# Designing a minibinder against a Halococcus cupin

The target is a Cupin 2 barrel domain-containing protein from Halococcus, and the sequence shown may be one domain of it.

Target sequence: MSYTKVNYEETESTQGLHFLRDPLGCEDHGVSVLDAEPNWDGFEHDHADEGEEEVYVLVDGAATITVDDEDVAMDVGDAVRVSPGTTRQITTGDEGAQFVITGAP

The site combines nonpolar side chains (Leu17, Phe19, Phe43), acidic ones (Glu12, Asp22, Glu44, Glu50, Glu52) and the basic Arg21. A 77-residue minibinder meets it mainly through helices 1 and 3.

Starting design: NLSSNELTRLMTKMFKEAEEIFRKLAEEGKDKEAEEEIERFIEEVEEYFRHNRDMRRYAKMVIKQLLKRAIEERDKQ

Co-folded model of the target and the binder:
Amino acid sequence: MSYTKVNYEETESTQGLHFLRDPLGCEDHGVSVLDAEPNWDGFEHDHADEGEEEVYVLVDGAATITVDDEDVAMDVGDAVRVSPGTTRQITTGDEGAQFVITGAP
Amino acid sequence: NLSSNELTRLMTKMFKEAEEIFRKLAEEGKDKEAEEEIERFIEEVEEYFRHNRDMRRYAKMVIKQLLKRAIEERDKQ
């Protein structure tokens, strides 16, 4: 088959996070959708062990991504690339937020 | 073999169980026992999510953070 189509709304989520790598059958990267609730504190983490860079694209709402203790305010359309060894955490205000998150390898 | 949706539901159930256990152990002052429970949960994550690297990685991170949050909540009281 030359393509696979998945609507993330038809997948289960955990804490608002929808993992699309396996449903899409991706081999070289990952894609996730995060539907973050209003007033939500995400988990602070990094991807140093995997060597994975990630891009966070805000597609609805508003949020802050904290990168190595620096708060970066995000509006719809903003994209932030985070290197593998860099700590990141998403927090939301009254609107909540929706992200598309990609990572490779 | 569990589907991606079934694995996601399992992860959610695992997080709820871990959160409750860590809250109780932290409140009872059993911090060492709570840290040992992390090892049990990590073994379950390795078994159930061995073919899904994104879920395996995420579950391990959340399990560890849930203990940290339980201790912080106890210490605020």
């Amino acid at each position: 088959m030359s393509y696979t189509k998945v609507n993330y709304e038809e997948t289960e989520s955990t804490q608002g996070l929808h993992f699309l790598r396996d449903p899409l059958g991706c081999e070289d990267h990952g894609v996730s959708v995060l539907d973050a609730e209003p007033n939500w504190d995400g988990f602070e983490h990094d991807h140093a062990d995997e060597g994975e860079e990630e891009v966070y694209v805000l597609v609805d709402g508003a949020a802050t991504i904290t990168v190595d203790d620096e708060d970066v305010a995000m509006d719809v359309g903003d994209a932030v690339r985070v290197s593998p060894g860099t700590t990141r955490q998403i927090t939301t205000g009254d609107e909540g937020a929706q992200f598309v998150i990609t990572g490779a390898p | 073999n569990l589907s991606s949706n079934e694995l996601t539901r399992l992860m959610t159930k695992m997080f709820k169980e871990a959160e409750e256990i860590f809250r109780k152990l932290a409140e009872e002052g059993k911090d060492k026992e709570a840290e040992e429970e992390i090892e049990r949960f990590i073994e379950e994550v390795e078994e159930y999510f061995r073919h899904n690297r994104d879920m395996r990685r995420y579950a391990k991170m959340v399990i560890k953070q849930l203990l940290k949050r339980a201790i912080e909540e106890r210490d605020k009281q």

All structures and outcomes here come from computer prediction rather than laboratory measurement. Each variant carries substitutions in the binder and is compared with the parent, the best design so far.

## Tyr58→Ile and Met61→Tyr

What happens when helix 3 loses one tyrosine and gains another?

Result: The pair is expected to reduce affinity. Ile58 keeps the target's Leu17 and Phe19 and reaches His45, but loses Thr14 and a hydrogen bond to Gln15. Tyr61 gives up packing on the target's Phe43 and hydrogen-bonds to Asp46. Either substitution could be responsible.

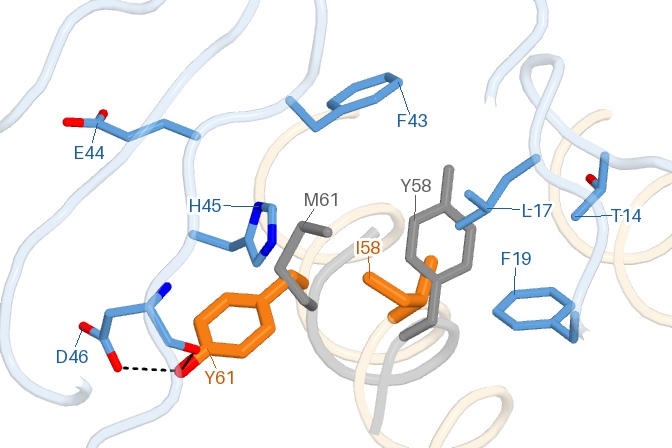
Tyr58→Ile and Met61→Tyr near target Leu17, Phe19, His45 and Asp46, with old side chains gray, new ones orange and target residues blue. Only one of the repeated predictions is pictured each time, with dashes for its possible hydrogen bonds; some don't hold up in repeat predictions, and the text doesn't count them.

## Arg57→Gln

How does a neutral amide compare with arginine in helix 3?

Result: Predicted affinity is essentially unchanged. Gln57 still rests against the target's Glu50 but loses the His47 contact and the salt bridges to Glu50 and Glu52. The binder's Arg53 now pairs with that Glu52, which may compensate.

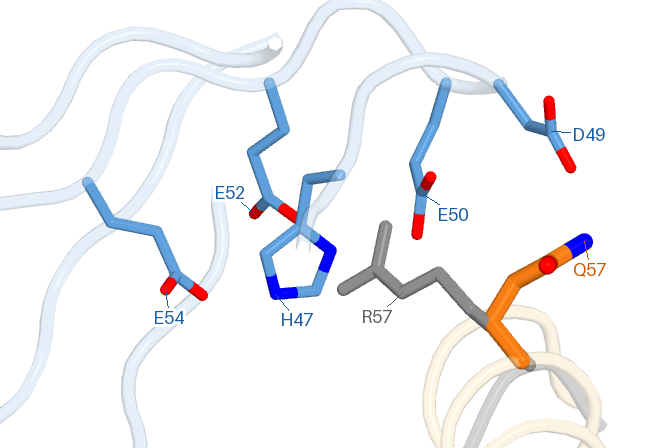
Arg57→Gln beside target His47, Glu50 and Glu52.

## Tyr58→Leu

Can leucine stand in for the aromatic ring?

Result: The predicted effect is strongly negative. Leu58 retains the target's Leu17 and Phe19 but loses Thr14 and the hydrogen bond to Gln15. This patch probably needs tyrosine's reach and broad face as well as its hydrophobicity.

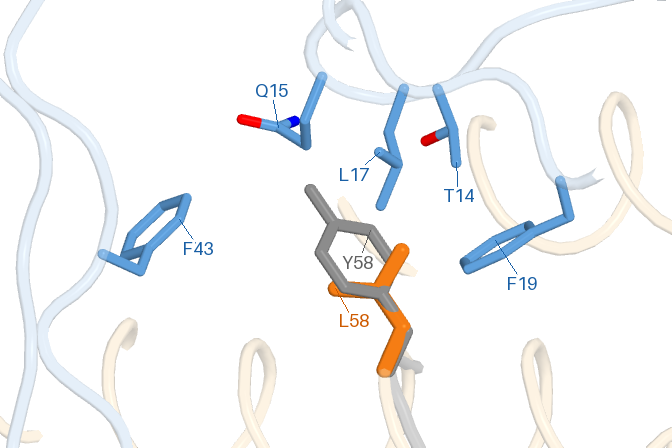
Tyr58→Leu among target Thr14, Gln15, Leu17 and Phe19.

## Thr8→Val and Met61→Val

What does a valine in each contacting helix do?

Result: This variant outperforms the parent in silico and replaces it. Val8, in helix 1, covers the target's Glu12, Ser13 and Thr14 as threonine did, with a methyl in place of the hydroxyl. Val61 keeps the target's His45 but leaves Phe43. Burying less polar surface or fixing fewer flexible bonds may help, though neither substitution is tested alone.

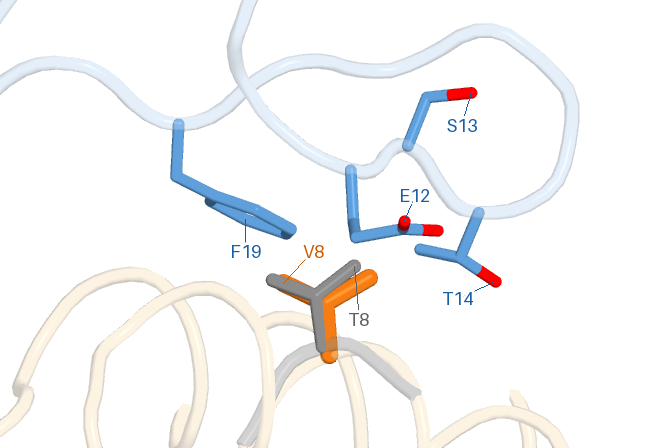
Thr8→Val beside target Glu12, Ser13 and Thr14.

## Gln65→Trp

How does a large ring fare against the target's Phe43?

Result: The substitution is computed to be unfavorable. Trp65, in helix 3, contacts the target's Phe43 as glutamine did, but the binder's Arg69 loses its hydrogen bonds to the backbone of target Asp41 and Gly42. The bulky indole may disturb the fit along this loop.

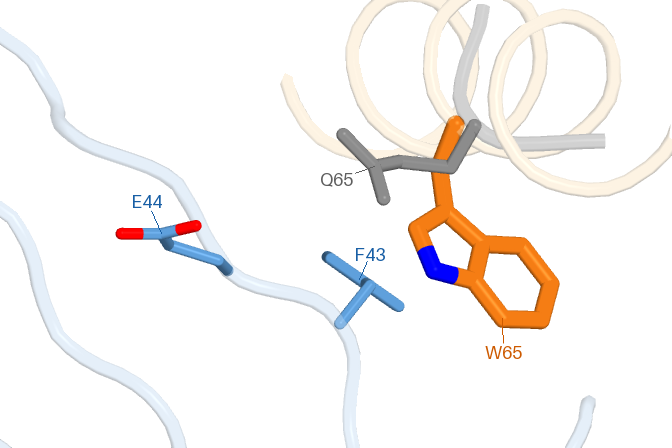
Gln65→Trp beside target Phe43 and Glu44.

## Arg57→Ala

What if this long, charged side chain shrinks to a methyl group?

Result: The change is expected to enhance affinity, and the variant becomes the parent. Arg57 hydrogen-bonded to the target's His47 and formed salt bridges with Glu52 and Glu54; Ala57 keeps only the packing against Glu50. The contacts do not explain the gain. Alanine's strong helix preference may contribute, and, as the glutamine variant suggested, the salt bridges seem dispensable.

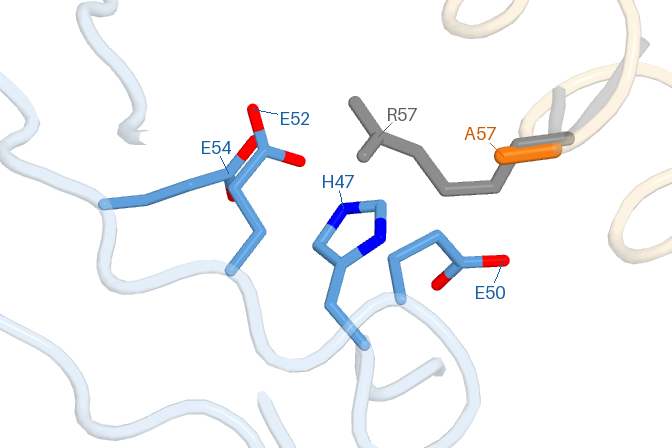
Arg57→Ala near target His47, Glu50, Glu52 and Glu54.

## Asn1→His

Does the binder's first residue matter?

Result: The predicted effect is neutral, and the parent stays. Neither side chain makes lasting contact with the target from this terminal loop.

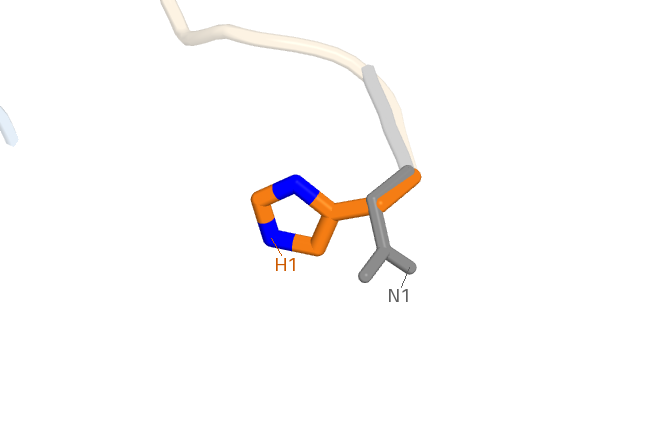
Asn1→His, with no target residue near enough to draw.

## Phe15→Trp and Met55→Tyr

What follows from larger aromatic groups in helices 1 and 3?

Result: The variant underperforms badly in silico. Trp15 only grazes the target's Thr14, as phenylalanine did, and Tyr55 takes methionine's place against Phe19. Helix 1 loses contacts with the target's Thr11, Ser13 and Pro23, so added bulk at either position may shift it.

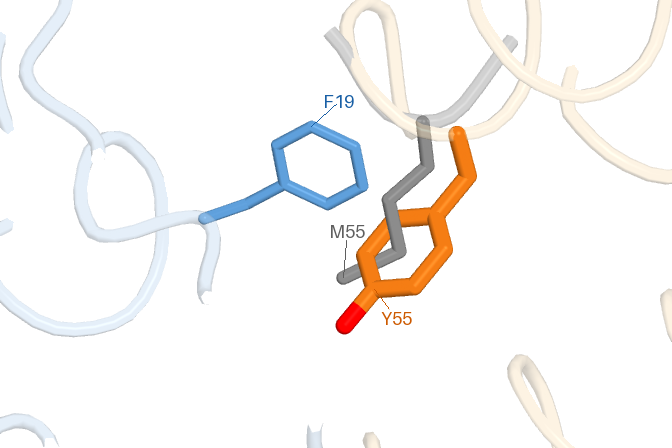
Met55→Tyr beside target Phe19.

## Met55→Lys and Val62→Ile

How do a new charge and an extra carbon affect helix 3?

Result: Together they are expected to reduce affinity sharply. Lys55 stays against the target's Phe19 and adds a salt bridge to Asp22, while Ile62 keeps valine's contact with Phe43. The binder's Met11 loses its contact with target Phe19. A charge may disrupt this nonpolar cluster, but Ile62 could also contribute.

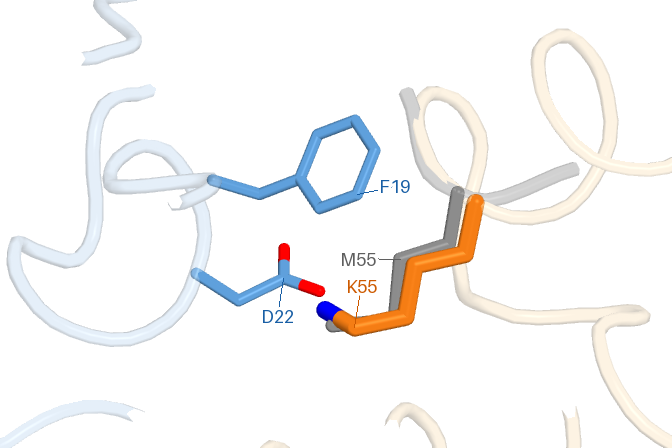
Met55→Lys near target Phe19 and Asp22.

## Glu43→Ala

What does removing a charge from the binder's helix 2 do?

Result: Computed affinity stays about level, so the parent is kept. Neither glutamate nor alanine engages the target steadily from here.

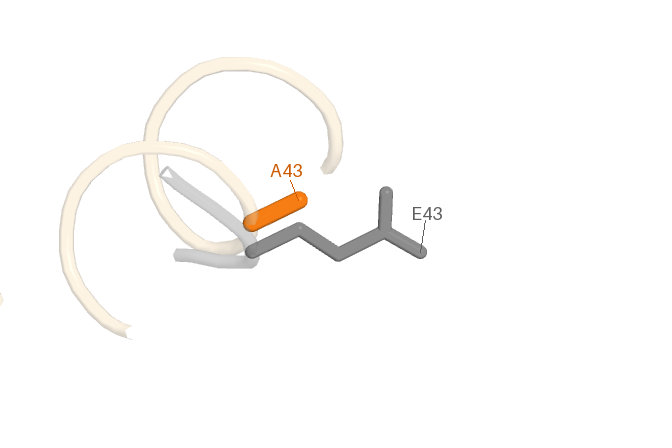
Glu43→Ala, with no target residue within drawing range.

## Asn52→Ser

Can a shorter polar residue serve in the loop before helix 3?

Result: The variant matches the parent in silico and is not carried forward. Ser52 loses asparagine's packing against the target's Asp22 but preserves the hydrogen bond, which may be all this position needs.

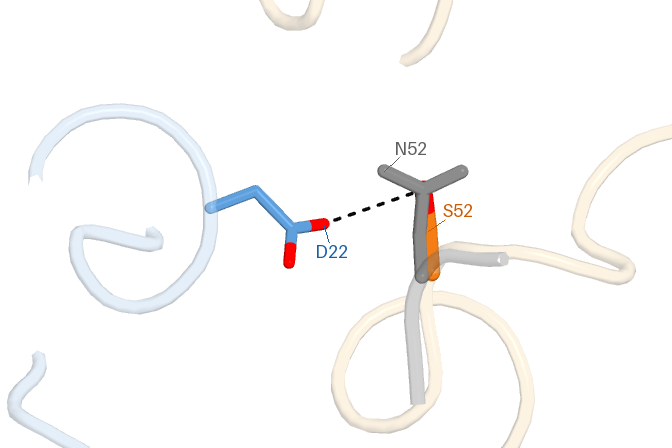
Asn52→Ser beside target Asp22.

## His51→Asp

How does an acid behave in the same binder loop?

Result: No clear change in affinity is predicted, and the parent remains. Both residues merely brush the target's Asp22, probably too lightly for the like charges to matter.

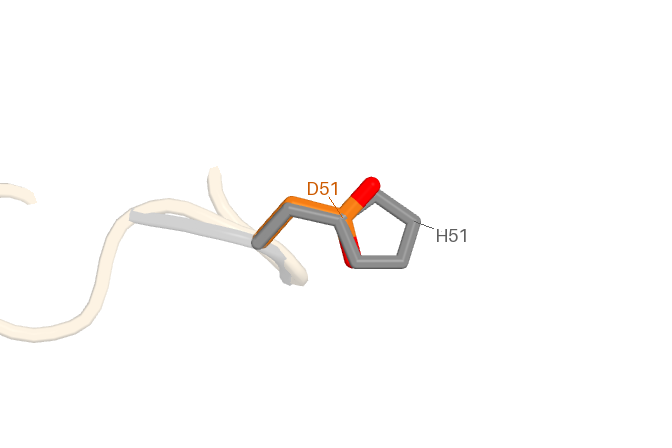
His51→Asp, with no target residue close enough to show.

## Gln65→Tyr

What about an aromatic residue that carries a hydroxyl?

Result: The predicted effect is negative. Tyr65 still meets the target's Phe43 but lacks the hydrogen bond that glutamine makes to the Glu44 backbone in this parent. The binder's Arg69 loses target Asp41, Gly42 and Phe43. As with tryptophan, a ring here seems to dislodge that arginine.

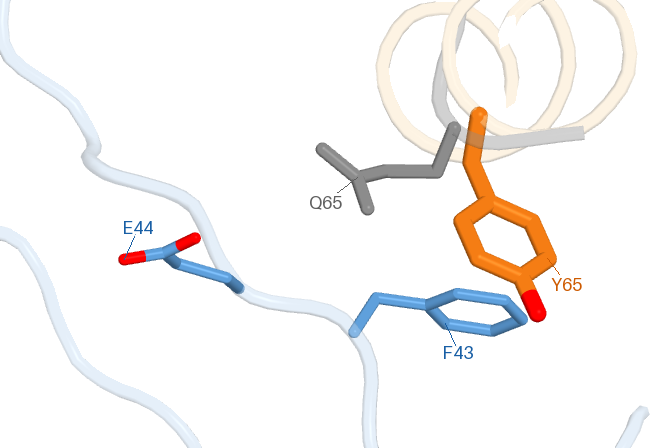
Gln65→Tyr beside target Phe43 and Glu44.

## Tyr58→Asp

How does a short, acidic side chain fare at position 58?

Result: It is computed to be highly unfavorable. Tyr58 lay against the target's Thr14, Leu17 and Phe19, whereas the variant cannot be placed reliably on the target. A carboxylate probably covers little of this largely nonpolar patch and is costly to strip of water.

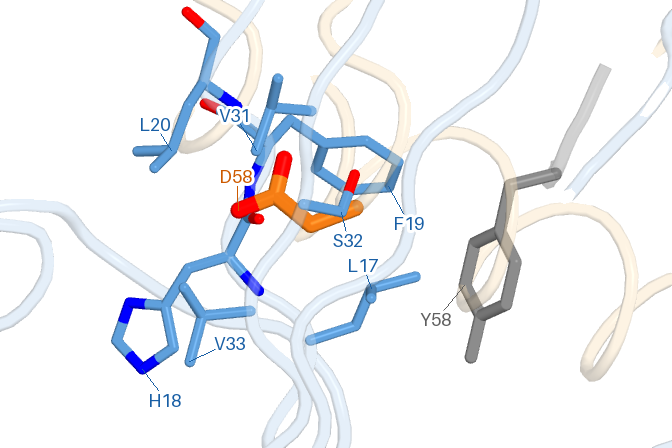
Tyr58→Asp, with the variant overlaid on the parent's pose, near target Leu17, His18 and Phe19.

## Glu43→Ala and Met55→Lys

What happens when these two binder substitutions are combined?

Result: Predicted affinity falls steeply. Ala43 stays clear of the target, and Lys55 sits against the target's Phe19, which again loses the binder's Met11. Since Glu43→Ala alone was neutral, lysine is the likely cause, perhaps because it brings a charge into nonpolar packing.

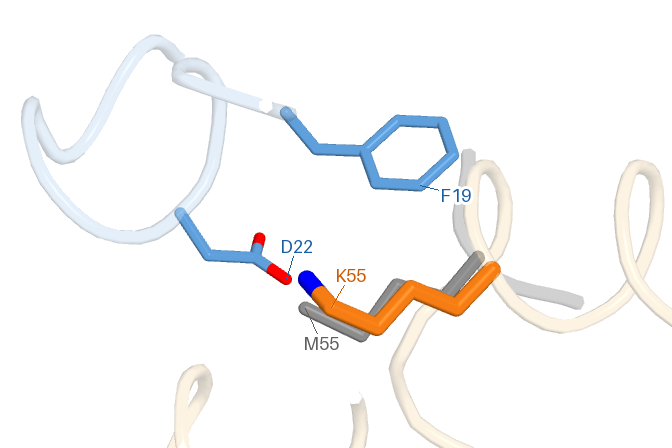
Met55→Lys beside target Phe19 and Asp22.

## Arg53→Asp and Tyr58→Leu

What comes of pairing a charge reversal in helix 3 with leucine at 58?

Result: The combination greatly underperforms in silico. Arg53 lay against the target's Arg21, despite their like charges, and hydrogen-bonded to the Pro105 backbone; Asp53 finds no stable partner. Leu58 keeps the target's Leu17 and Phe19 but loses Thr14. Leucine alone was already very unfavorable, so the aspartate's share is unclear.

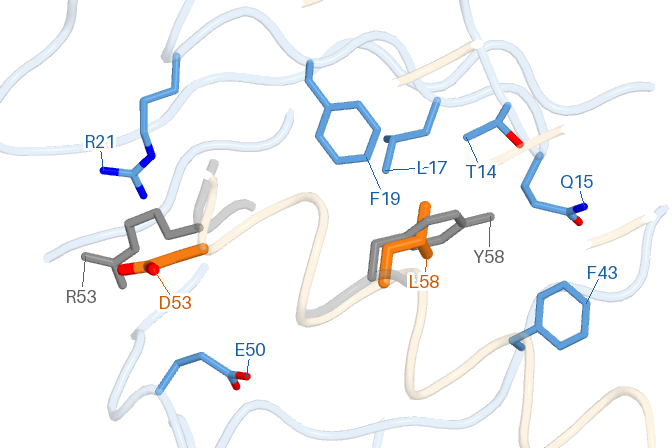
Arg53→Asp and Tyr58→Leu near target Thr14, Leu17, Phe19 and Arg21.

## Arg9→Trp and Arg53→Lys

Are these two arginines replaceable?

Result: The pair is computed to be unfavorable. In helix 1, Trp9 remains against the target's Glu12 but exchanges a salt bridge for a hydrogen bond. Lys53 reproduces arginine's contacts with the target's Arg21 and Pro105. The lost charge pair is a plausible cause, though the substitutions are not separated.

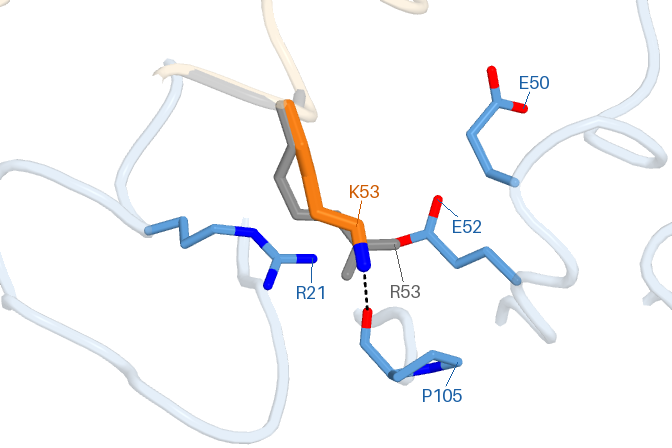
Arg53→Lys near target Arg21 and Pro105.

## Gln65→Met and Arg69→Lys

What do side chains of similar length do along the target's Phe43 loop?

Result: They are expected to reduce affinity. Met65 keeps the target's Phe43 but loses the hydrogen bond to the Glu44 backbone. Lys69 hardly reaches Phe43 and loses arginine's bonds to the Asp41 and Gly42 backbone. Either loss could loosen the binder's hold on this loop.

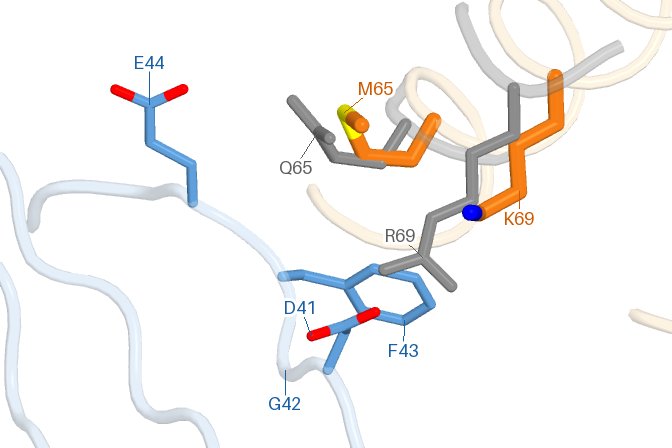
Gln65→Met and Arg69→Lys along target Asp41, Gly42, Phe43 and Glu44.

## Met11→Glu and Gln65→Lys

How does a new charge in each contacting helix play out?

Result: The predicted effect is severely negative. In the parent, Met11 rests on the target's Phe19, while Gln65 meets Phe43 and the Glu44 backbone. The variant has no trustworthy binding pose, so its contacts are unknown. Either charge may be poorly tolerated beside a phenyl ring.

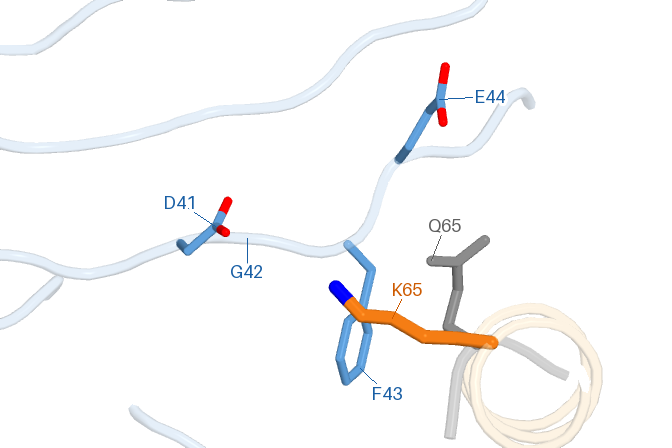
Gln65→Lys near target Phe43 and Glu44.

## The best design

The best design carries Thr8→Val, Met61→Val and Arg57→Ala. It outperforms the starting design in silico, and its interface is predicted with confidence.

Final design: NLSSNELVRLMTKMFKEAEEIFRKLAEEGKDKEAEEEIERFIEEVEEYFRHNRDMRAYAKVVIKQLLKRAIEERDKQ

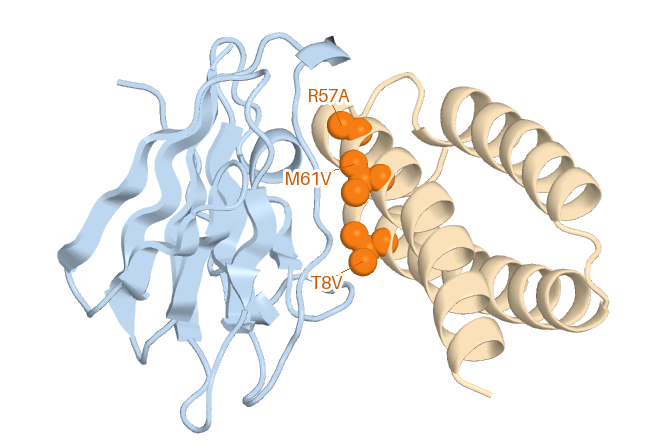
The final complex, with the target pale blue, the binder pale orange and side chains that differ from the start as orange spheres.

## What this target wants from a binder

The predictions favor a nonpolar center over the target's Leu17 and Phe19. The clearest preference is for the binder's Tyr58, where both leucine and aspartate fare far worse. Methionines at binder positions 11 and 55 also cover Phe19, and every variant that puts a charge at either does poorly.

At the target's Asp41–Glu44 loop, the predictions favor binder Gln65 and Arg69, which combine packing on Phe43 with backbone hydrogen bonds. Large rings at 65 are best avoided. Binder Arg9, paired with target Glu12, also seems worth keeping, though the evidence comes from a double substitution.

Small side chains are favored at binder position 57, where alanine beats a salt-bridging arginine, and at 8 and 61, where valines help as a pair. Binder positions 1, 43, 51 and 52 tolerate the substitutions tried. Overall, the predictions favor preserving nonpolar packing and backbone hydrogen bonds over adding charge or bulk.